# Shaping a nanobody against a plant glutaredoxin domain

How do you grip a surface that mixes greasy side chains, charges and bare backbone? That is the problem at this site on a glutaredoxin domain-containing protein from Mesangiospermae. Its hydrophobic patches need covering, yet any polar group buried along the way gives up water and needs a new partner.

The target sequence: MERVSRMVSEKPVVIFSKNSCCMSHTIKSLFCDLGVHPSVHELDEMQRGREIEAALSRLGCNPTVPAVFIGGELVGGENEVMSLHLQRSLKPMLKRAGALWV

The starting nanobody: QVQLVESGGGLVQAGDSLRLSCAASGRTLRNRAMGWFRQALGKEREFVAVISGISGSTYYTDSVKGRFTISRDNAKNTVYLQMNSLKPEDTAVYYCARAVIFVPGRPPPEENYSYWGQGTQVTVSS

A model of the two together, with the target as the first chain:
């Protein structure tokens, strides 16, 4: 848990994923178009990836990846992020988290 | 590092109101979920209220719903707990805490919080 807490504090947007699983190009493109560059952690490439995945499962992530955090708050996976975007809620959240400066 | 300082506690009578403040200092470039917990004498610390840093959504423990209101002022880097219709069972040390991980819609376990304040005593006499 402590490692996940540190990781979600690295940048305003942090994404946990696996290279062996689908990682939505759409999510990366969306953040890029908004001028946001997430910290992306590929758990299948990390020494402690299993430990991190277990922690995500305890937080209620099912499936455990992809998991998107904004401002240290779990948003969910691709569908949840896209829903927030369509509701025009994503950009205000990003500004509050310090990911966007206007 | 973030440091949290609670204030506004005191001795009041049942039915009175109090407003607690939690001032944060240090680097404040990120708005995180902020919560209030309380610990009565001889009991475990319990969750009271939390406010999201990115959506502004609030959640309360059942015993304070309708009586307590959590709010934040990001310009002052401060979180408030407005406590109305106070009862003797609200007597406790109240702690402010910053979440390092927050999962919306769930009572947050204490392990998801870091940067705790020293606490402020609230005593409600009958």
């Amino acid at each position: 848990m402590e490692r996940v807490s540190r990781m979600v504090s690295e940048k305003p947007v942090v994404i946990f994923s696996k290279n062996s699983c689908c990682m939505s190009h759409t999510i990366k493109s969306l953040f890029c178009d908004l001028g946001v560059h997430p910290s992306v952690h590929e758990l299948d490439e990390m020494q402690r990836g299993r430990e991190i995945e277990a922690a995500l499962s305890r937080l209620g992530c099912n499936p455990t990846v992809p998991a998107v955090f904004i401002g240290g708050e779990l948003v969910g996976g691709e569908n949840e992020v896209m829903s927030l975007h369509l509701q025009r809620s994503l950009k205000p959240m990003l500004k509050r988290a310090g990911a966007l400066w206007v | 590092q973030v440091q949290l300082v609670e204030s506004g506690g005191g001795l009041v009578q049942a039915g009175d109101s109090l407003r607690l403040s939690c001032a944060a200092s240090g680097r404040t470039l990120r708005n995180r979920a902020m919560g209030w917990f309380r610990q009565a004498l001889g009991k475990e610390r319990e969750f009271v209220a939390v406010i999201s840093g990115i959506s502004g959504s609030t959640y309360y423990t059942d015993s304070v719903k309708g009586r307590f209101t959590i709010s934040r002022d990001n310009a002052k880097n401060t979180v408030y707990l407005q406590m109305n219709s106070l009862k003797p069972e609200d007597t406790a040390v109240y702690y402010c805490a910053r979440a390092v991980i927050f999962v919306p819609g769930r009572p947050p376990p204490e392990e998801n919080y870091s940067y705790w304040g020293q606490g402020t005593q609230v005593t409600v006499s009958s």

We number each chain sequentially, without an antibody numbering scheme. All structures and outcomes here come from prediction, and real binding may differ.

At the outset, the binder's CDR1 meets target G71 and R96, CDR2 gathers around target E73, and CDR3 runs along a target strand and reaches the neighbouring helices. Each trial makes one substitution in the parent, the best design so far.

## Trial 1: F102Y

F102Y, in CDR3, is predicted to be advantageous and gives us a new parent. Either ring lies against target E73, while the residue's backbone hydrogen-bonds to the backbone of target G72 and L74. A hydroxyl may suit this polar neighbourhood, but the unchanged contacts do not explain the gain.

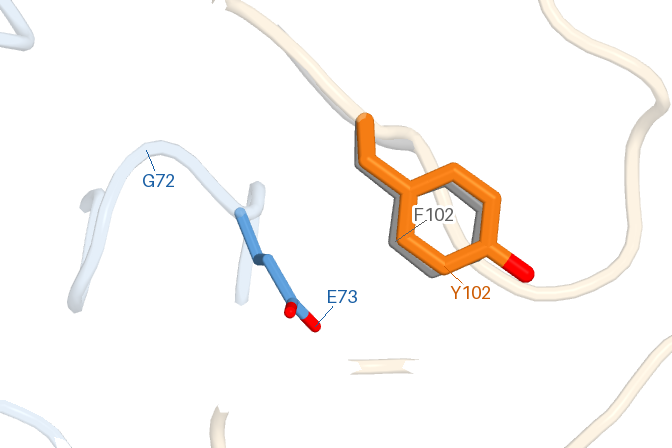
F102Y near target G72 and E73, with the old side chain gray, the new one orange and target residues blue. Each close-up shows one of several predicted models, with close polar atoms joined by dashes; some don't hold up in repeat predictions, and the text doesn't count them.

## Trial 2: I54F

With I54F, in CDR2, the design ranks far lower. The isoleucine nestles against target I70, E73 and M93, and its backbone hydrogen-bonds to E73 and R96. With phenylalanine, the binder cannot be placed reliably. Perhaps a rigid ring is too bulky here.

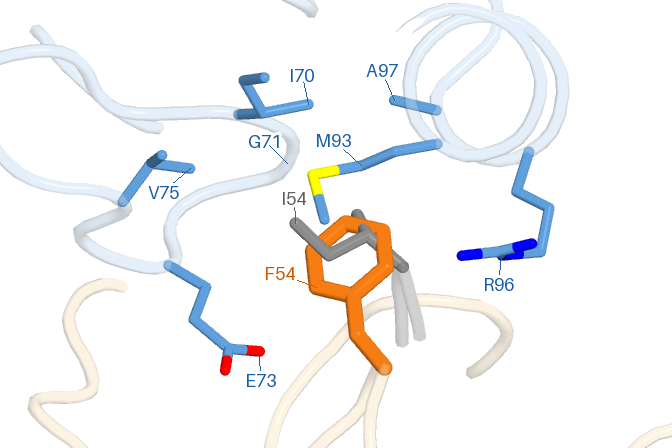
I54F among target I70, E73, M93 and R96.

## Trial 3: I54G

I54G is predicted to be very damaging, and the binding geometry is again uncertain. Glycine removes the side chain that covers target I70 and M93, and probably loosens the loop. Together, the two substitutions suggest a need for a hydrophobic group of about isoleucine's size.

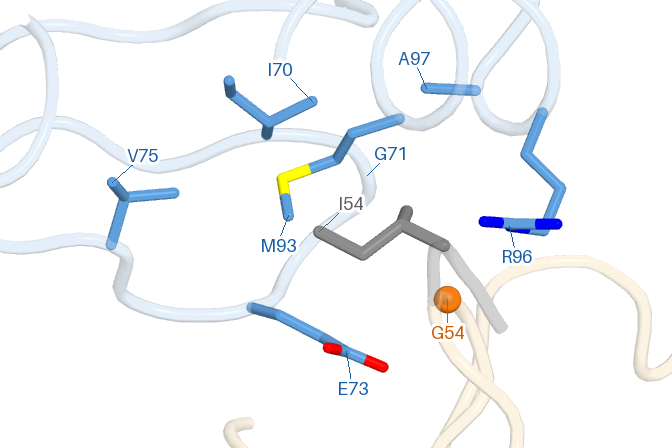
I54G with target I70, E73, M93 and R96 around it.

## Trial 4: R32S

Moving to CDR1, R32S ranks lower. The arginine rests against target G71 and hydrogen-bonds to its backbone. Serine, apparently too short to do either, only grazes target E73. Binder I101 also loses touch with target V4.

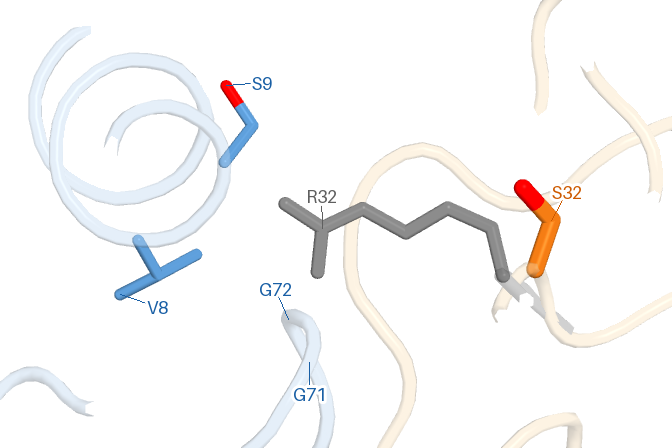
R32S near target V8, S9, G71 and G72.

## Trial 5: I101T

The prediction for I101T, in CDR3, is severe damage. In the parent, the isoleucine sits among target V4, S5, V8 and L59, a largely hydrophobic helical patch. Threonine yields no dependable model of the complex. It keeps the branching but is smaller and carries a hydroxyl, which probably makes it a poor cover for this patch.

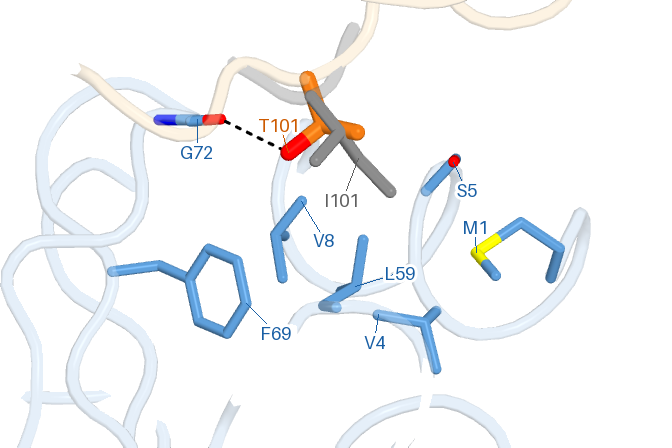
I101T facing target V4, S5, V8 and L59.

## Trial 6: G53S

G53S, in CDR2, is predicted to be tolerated, with essentially no change in rank, so the parent stays. The glycine's backbone hydrogen bond to target E73 gives way to glancing contacts with G71, E73 and R96. Binder I54 also loses its backbone bond to E73, while binder R32 gains contact with target G72. There seems to be room for serine, but no net benefit.

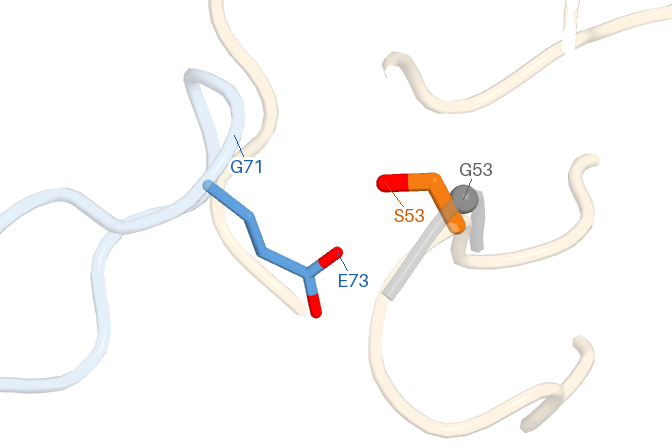
G53S beside target G71 and E73.

## Trial 7: N112Y

N112Y, late in CDR3, ranks higher and is carried forward alongside Y102. Asparagine only brushes target M1 and L59, whereas tyrosine settles against both. A broad ring plausibly shields these greasy side chains better than a small polar amide does.

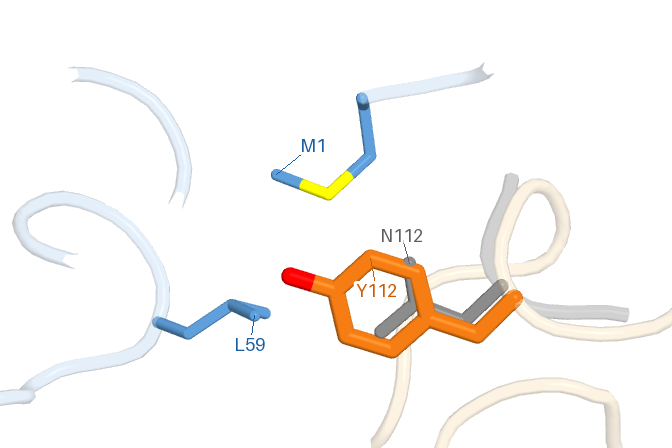
N112Y next to target M1 and L59.

## Trial 8: R32Y

R32Y drops the design far below the parent. The arginine's hold on target G71 is replaced by nothing we can trust, because the complex is no longer modelled with confidence. Tyrosine can donate a hydrogen bond, but its stiff ring presumably cannot follow the path of arginine's flexible chain.

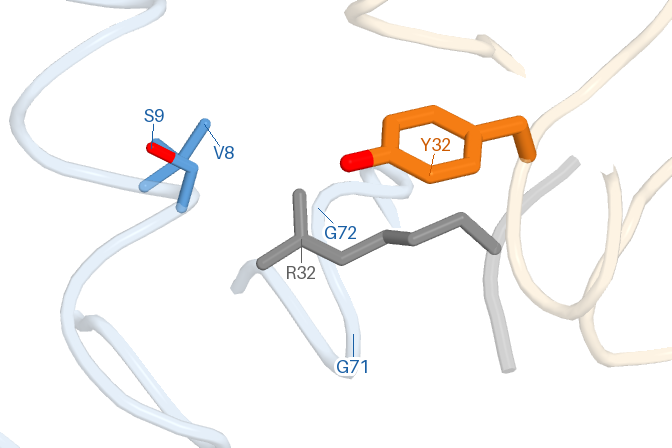
R32Y with target V8, S9, G71 and G72.

## Trial 9: Y102F

Y102F, which restores the original CDR3 residue, is predicted to be strongly damaging. The backbone bonds to target G72 and L74 persist, as does the contact with E73, so again the contacts offer no explanation. Still, the comparison favors tyrosine both with and without binder Y112.

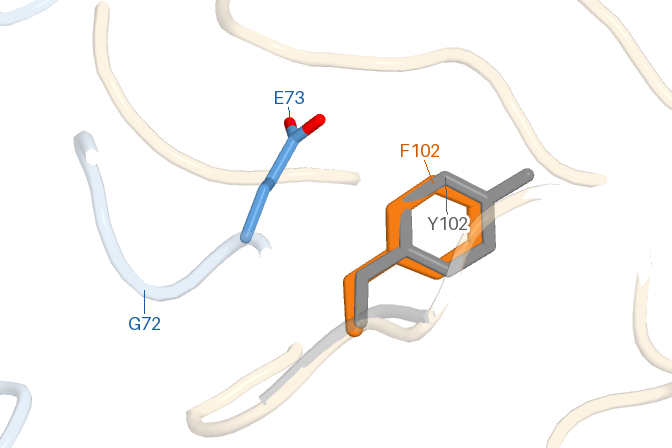
Y102F alongside target G72 and E73.

## Trial 10: R32H

R32H also ranks far lower. Histidine makes no lasting contact with the target, so the hydrogen bond to the G71 backbone is gone. Serine, tyrosine and histidine all fall short here, which suggests that this position depends on arginine's reach and flexibility, and possibly its charge.

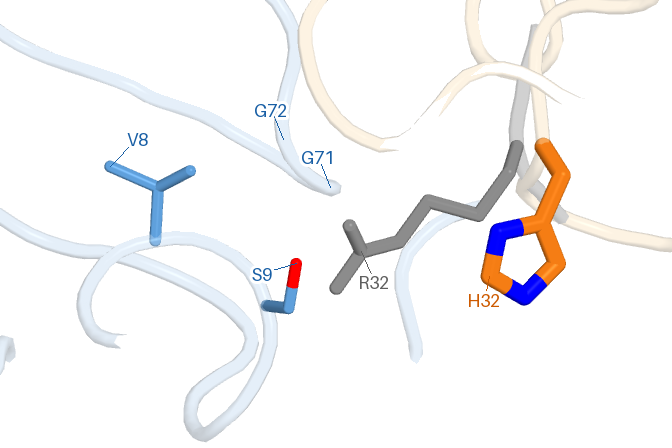
R32H in the vicinity of target V8, S9, G71 and G72.

## Trial 11: R30G

R30G, in CDR1, is predicted to be advantageous and joins the two tyrosines in the parent. The arginine has no stable partner on the target, while glycine lightly meets target R96, A97 and G98. Binder N31 gains a backbone-to-backbone hydrogen bond with R96, and binder I101 picks up contact with target V8. Shedding a bulky positive side chain near R96, or gaining backbone freedom, may let the loop settle closer.

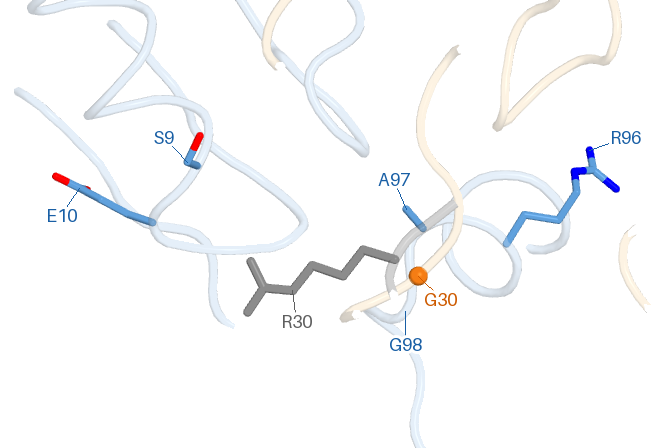
R30G near target R96, A97 and G98.

## Trial 12: P104Y

Heavy damage is predicted for P104Y, in CDR3. Proline only skims target L74, whereas tyrosine leans on V75 and M93. Binder R32 gains a hydrogen bond to target S9, and binder I101 meets target L59. But R32 loses its hold on target G71, and binder N31 loses its backbone bond to target R96. The added contacts appear to come at the cost of shifting CDR1.

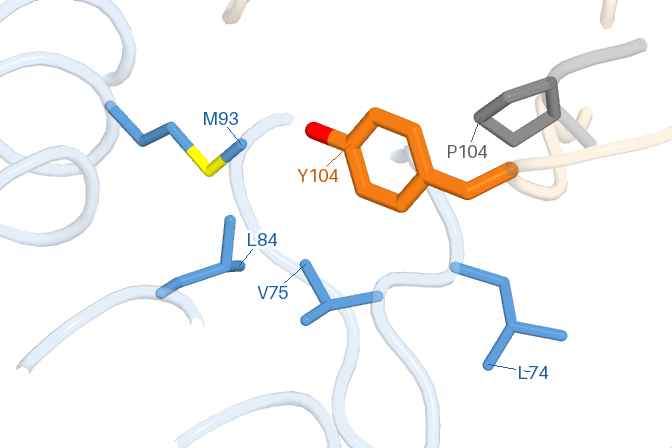
P104Y among target L74, V75, L84 and M93.

## Trial 13: R106I

R106I, also in CDR3, leaves the rank about level, so we keep the parent. The arginine hydrogen-bonds to the backbone of target L59, while isoleucine finds no regular partner. Binder I101 also slips off target V8. Unlike the bond from binder R32, this arginine's hydrogen bond seems dispensable.

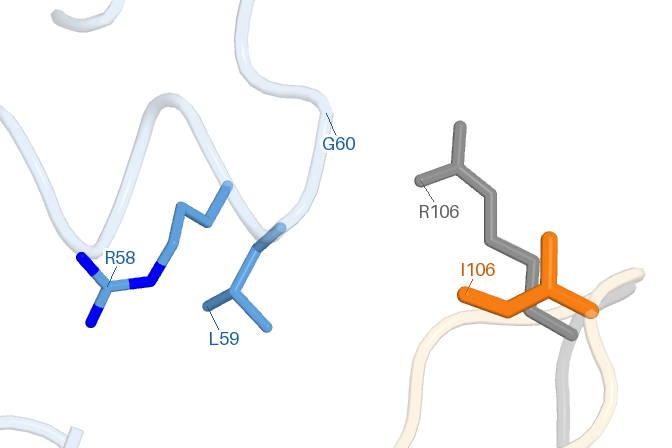
R106I by target R58, L59 and G60.

## Trial 14: L29M

L29M, in CDR1, ranks lower. Leucine makes faint contact with target A97, and methionine does not maintain even that. Binder N31 gains contact with A97 but loses its backbone bond to target R96. Leucine's role may therefore be to support the loop's shape.

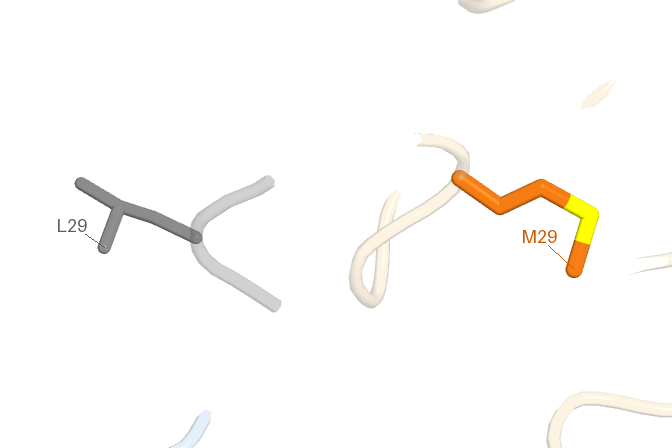
L29M, with the old binder laid onto the new pose and no target residue close enough to be drawn.

## Trial 15: Y112F

Y112F is predicted to be tolerated, ranking about even with the parent, which we retain. Phenylalanine covers target M1 and L59 as tyrosine does. Binder R32 adds a hydrogen bond to the backbone of target V8, and binder I101 trades V8 for L59. Here the ring seems to matter more than the hydroxyl.

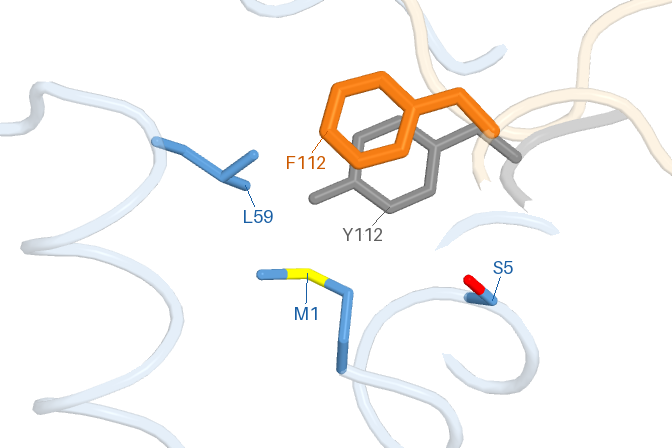
Y112F facing target M1, S5 and L59.

## Trial 16: Y112I

Y112I is predicted to be damaging. Isoleucine keeps contact with target M1 but not L59. In CDR2, binder I54 gains contact with target G71, and binder S55 hydrogen-bonds to target E73. In CDR1, however, N31 lets go of target R96 and R32 loses its bond to the G71 backbone. A shorter side chain may let the whole binder shift.

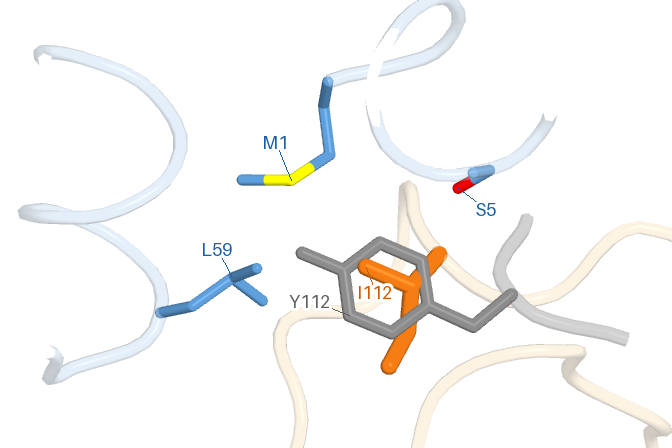
Y112I near target M1, S5 and L59.

## Trial 17: S52L

With S52L, in CDR2, the rank falls steeply. Serine hydrogen-bonds to target E73, and with leucine no convincing arrangement of the complex emerges. The likely problem is a larger, nonpolar group crowding a carboxylate that it cannot hydrogen-bond to.

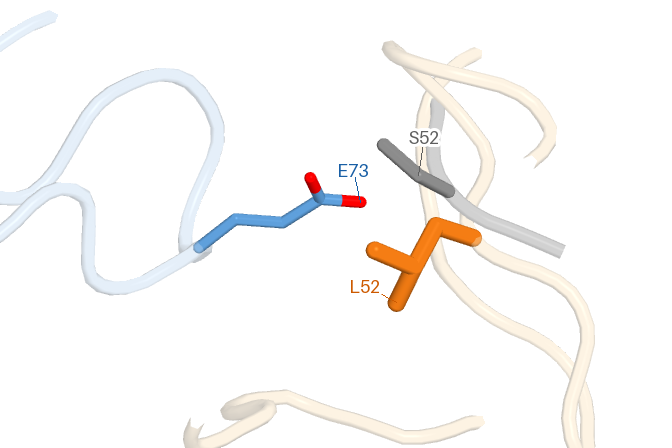
S52L next to target E73.

## Trial 18: Y112L

Y112L ranks lower than the parent. Like isoleucine, leucine reaches target M1 but misses L59. Binder I101 and P104 gain contact with target L59 and E73, respectively, but binder N31 and G53 lose their backbone bonds to target R96 and E73. Hydrophobicity alone seems insufficient, since only the aromatic residues tried here span M1 and L59 well.

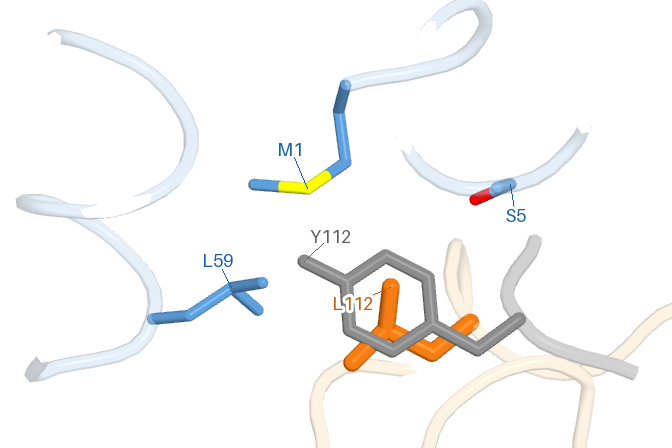
Y112L with target M1, S5 and L59.

## What this target wants

The best design combines R30G, F102Y and N112Y. It ranks far higher than the start, and its interface is predicted with moderate confidence.

Its sequence: QVQLVESGGGLVQAGDSLRLSCAASGRTLGNRAMGWFRQALGKEREFVAVISGISGSTYYTDSVKGRFTISRDNAKNTVYLQMNSLKPEDTAVYYCARAVIYVPGRPPPEEYYSYWGQGTQVTVSS

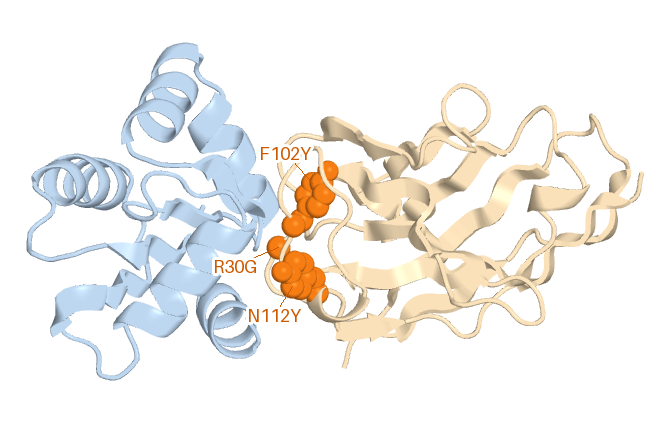
The final complex, with the target pale blue, the binder pale orange and the side chains that differ from the start as orange spheres.

The predictions favor a CDR3 whose backbone pairs with target G72 and L74 at position 102, with tyrosine preferred there to phenylalanine. Around it, binder I101 covers target V4, S5 and V8, binder V103 meets target L59 and L74, and an aromatic ring at 112 bridges target M1 and L59.

In CDR2, they favor a small hydrogen-bonding serine at 52 for target E73, and isoleucine at 54 against target I70 and M93. In CDR1, they favor arginine at 32 for the target's G71 backbone, with L29 and G30 apparently helping N31 pair with target R96. Binder positions 53 and 106 each tolerate the one alternative tried.

The predictions argue against a ring or a glycine at 54, a smaller polar residue at 101, greasy bulk at 52, and branched aliphatic side chains at 112. They also warn against new contacts, like those of tyrosine at 104, that come at the expense of CDR1's hydrogen bonds to the target backbone.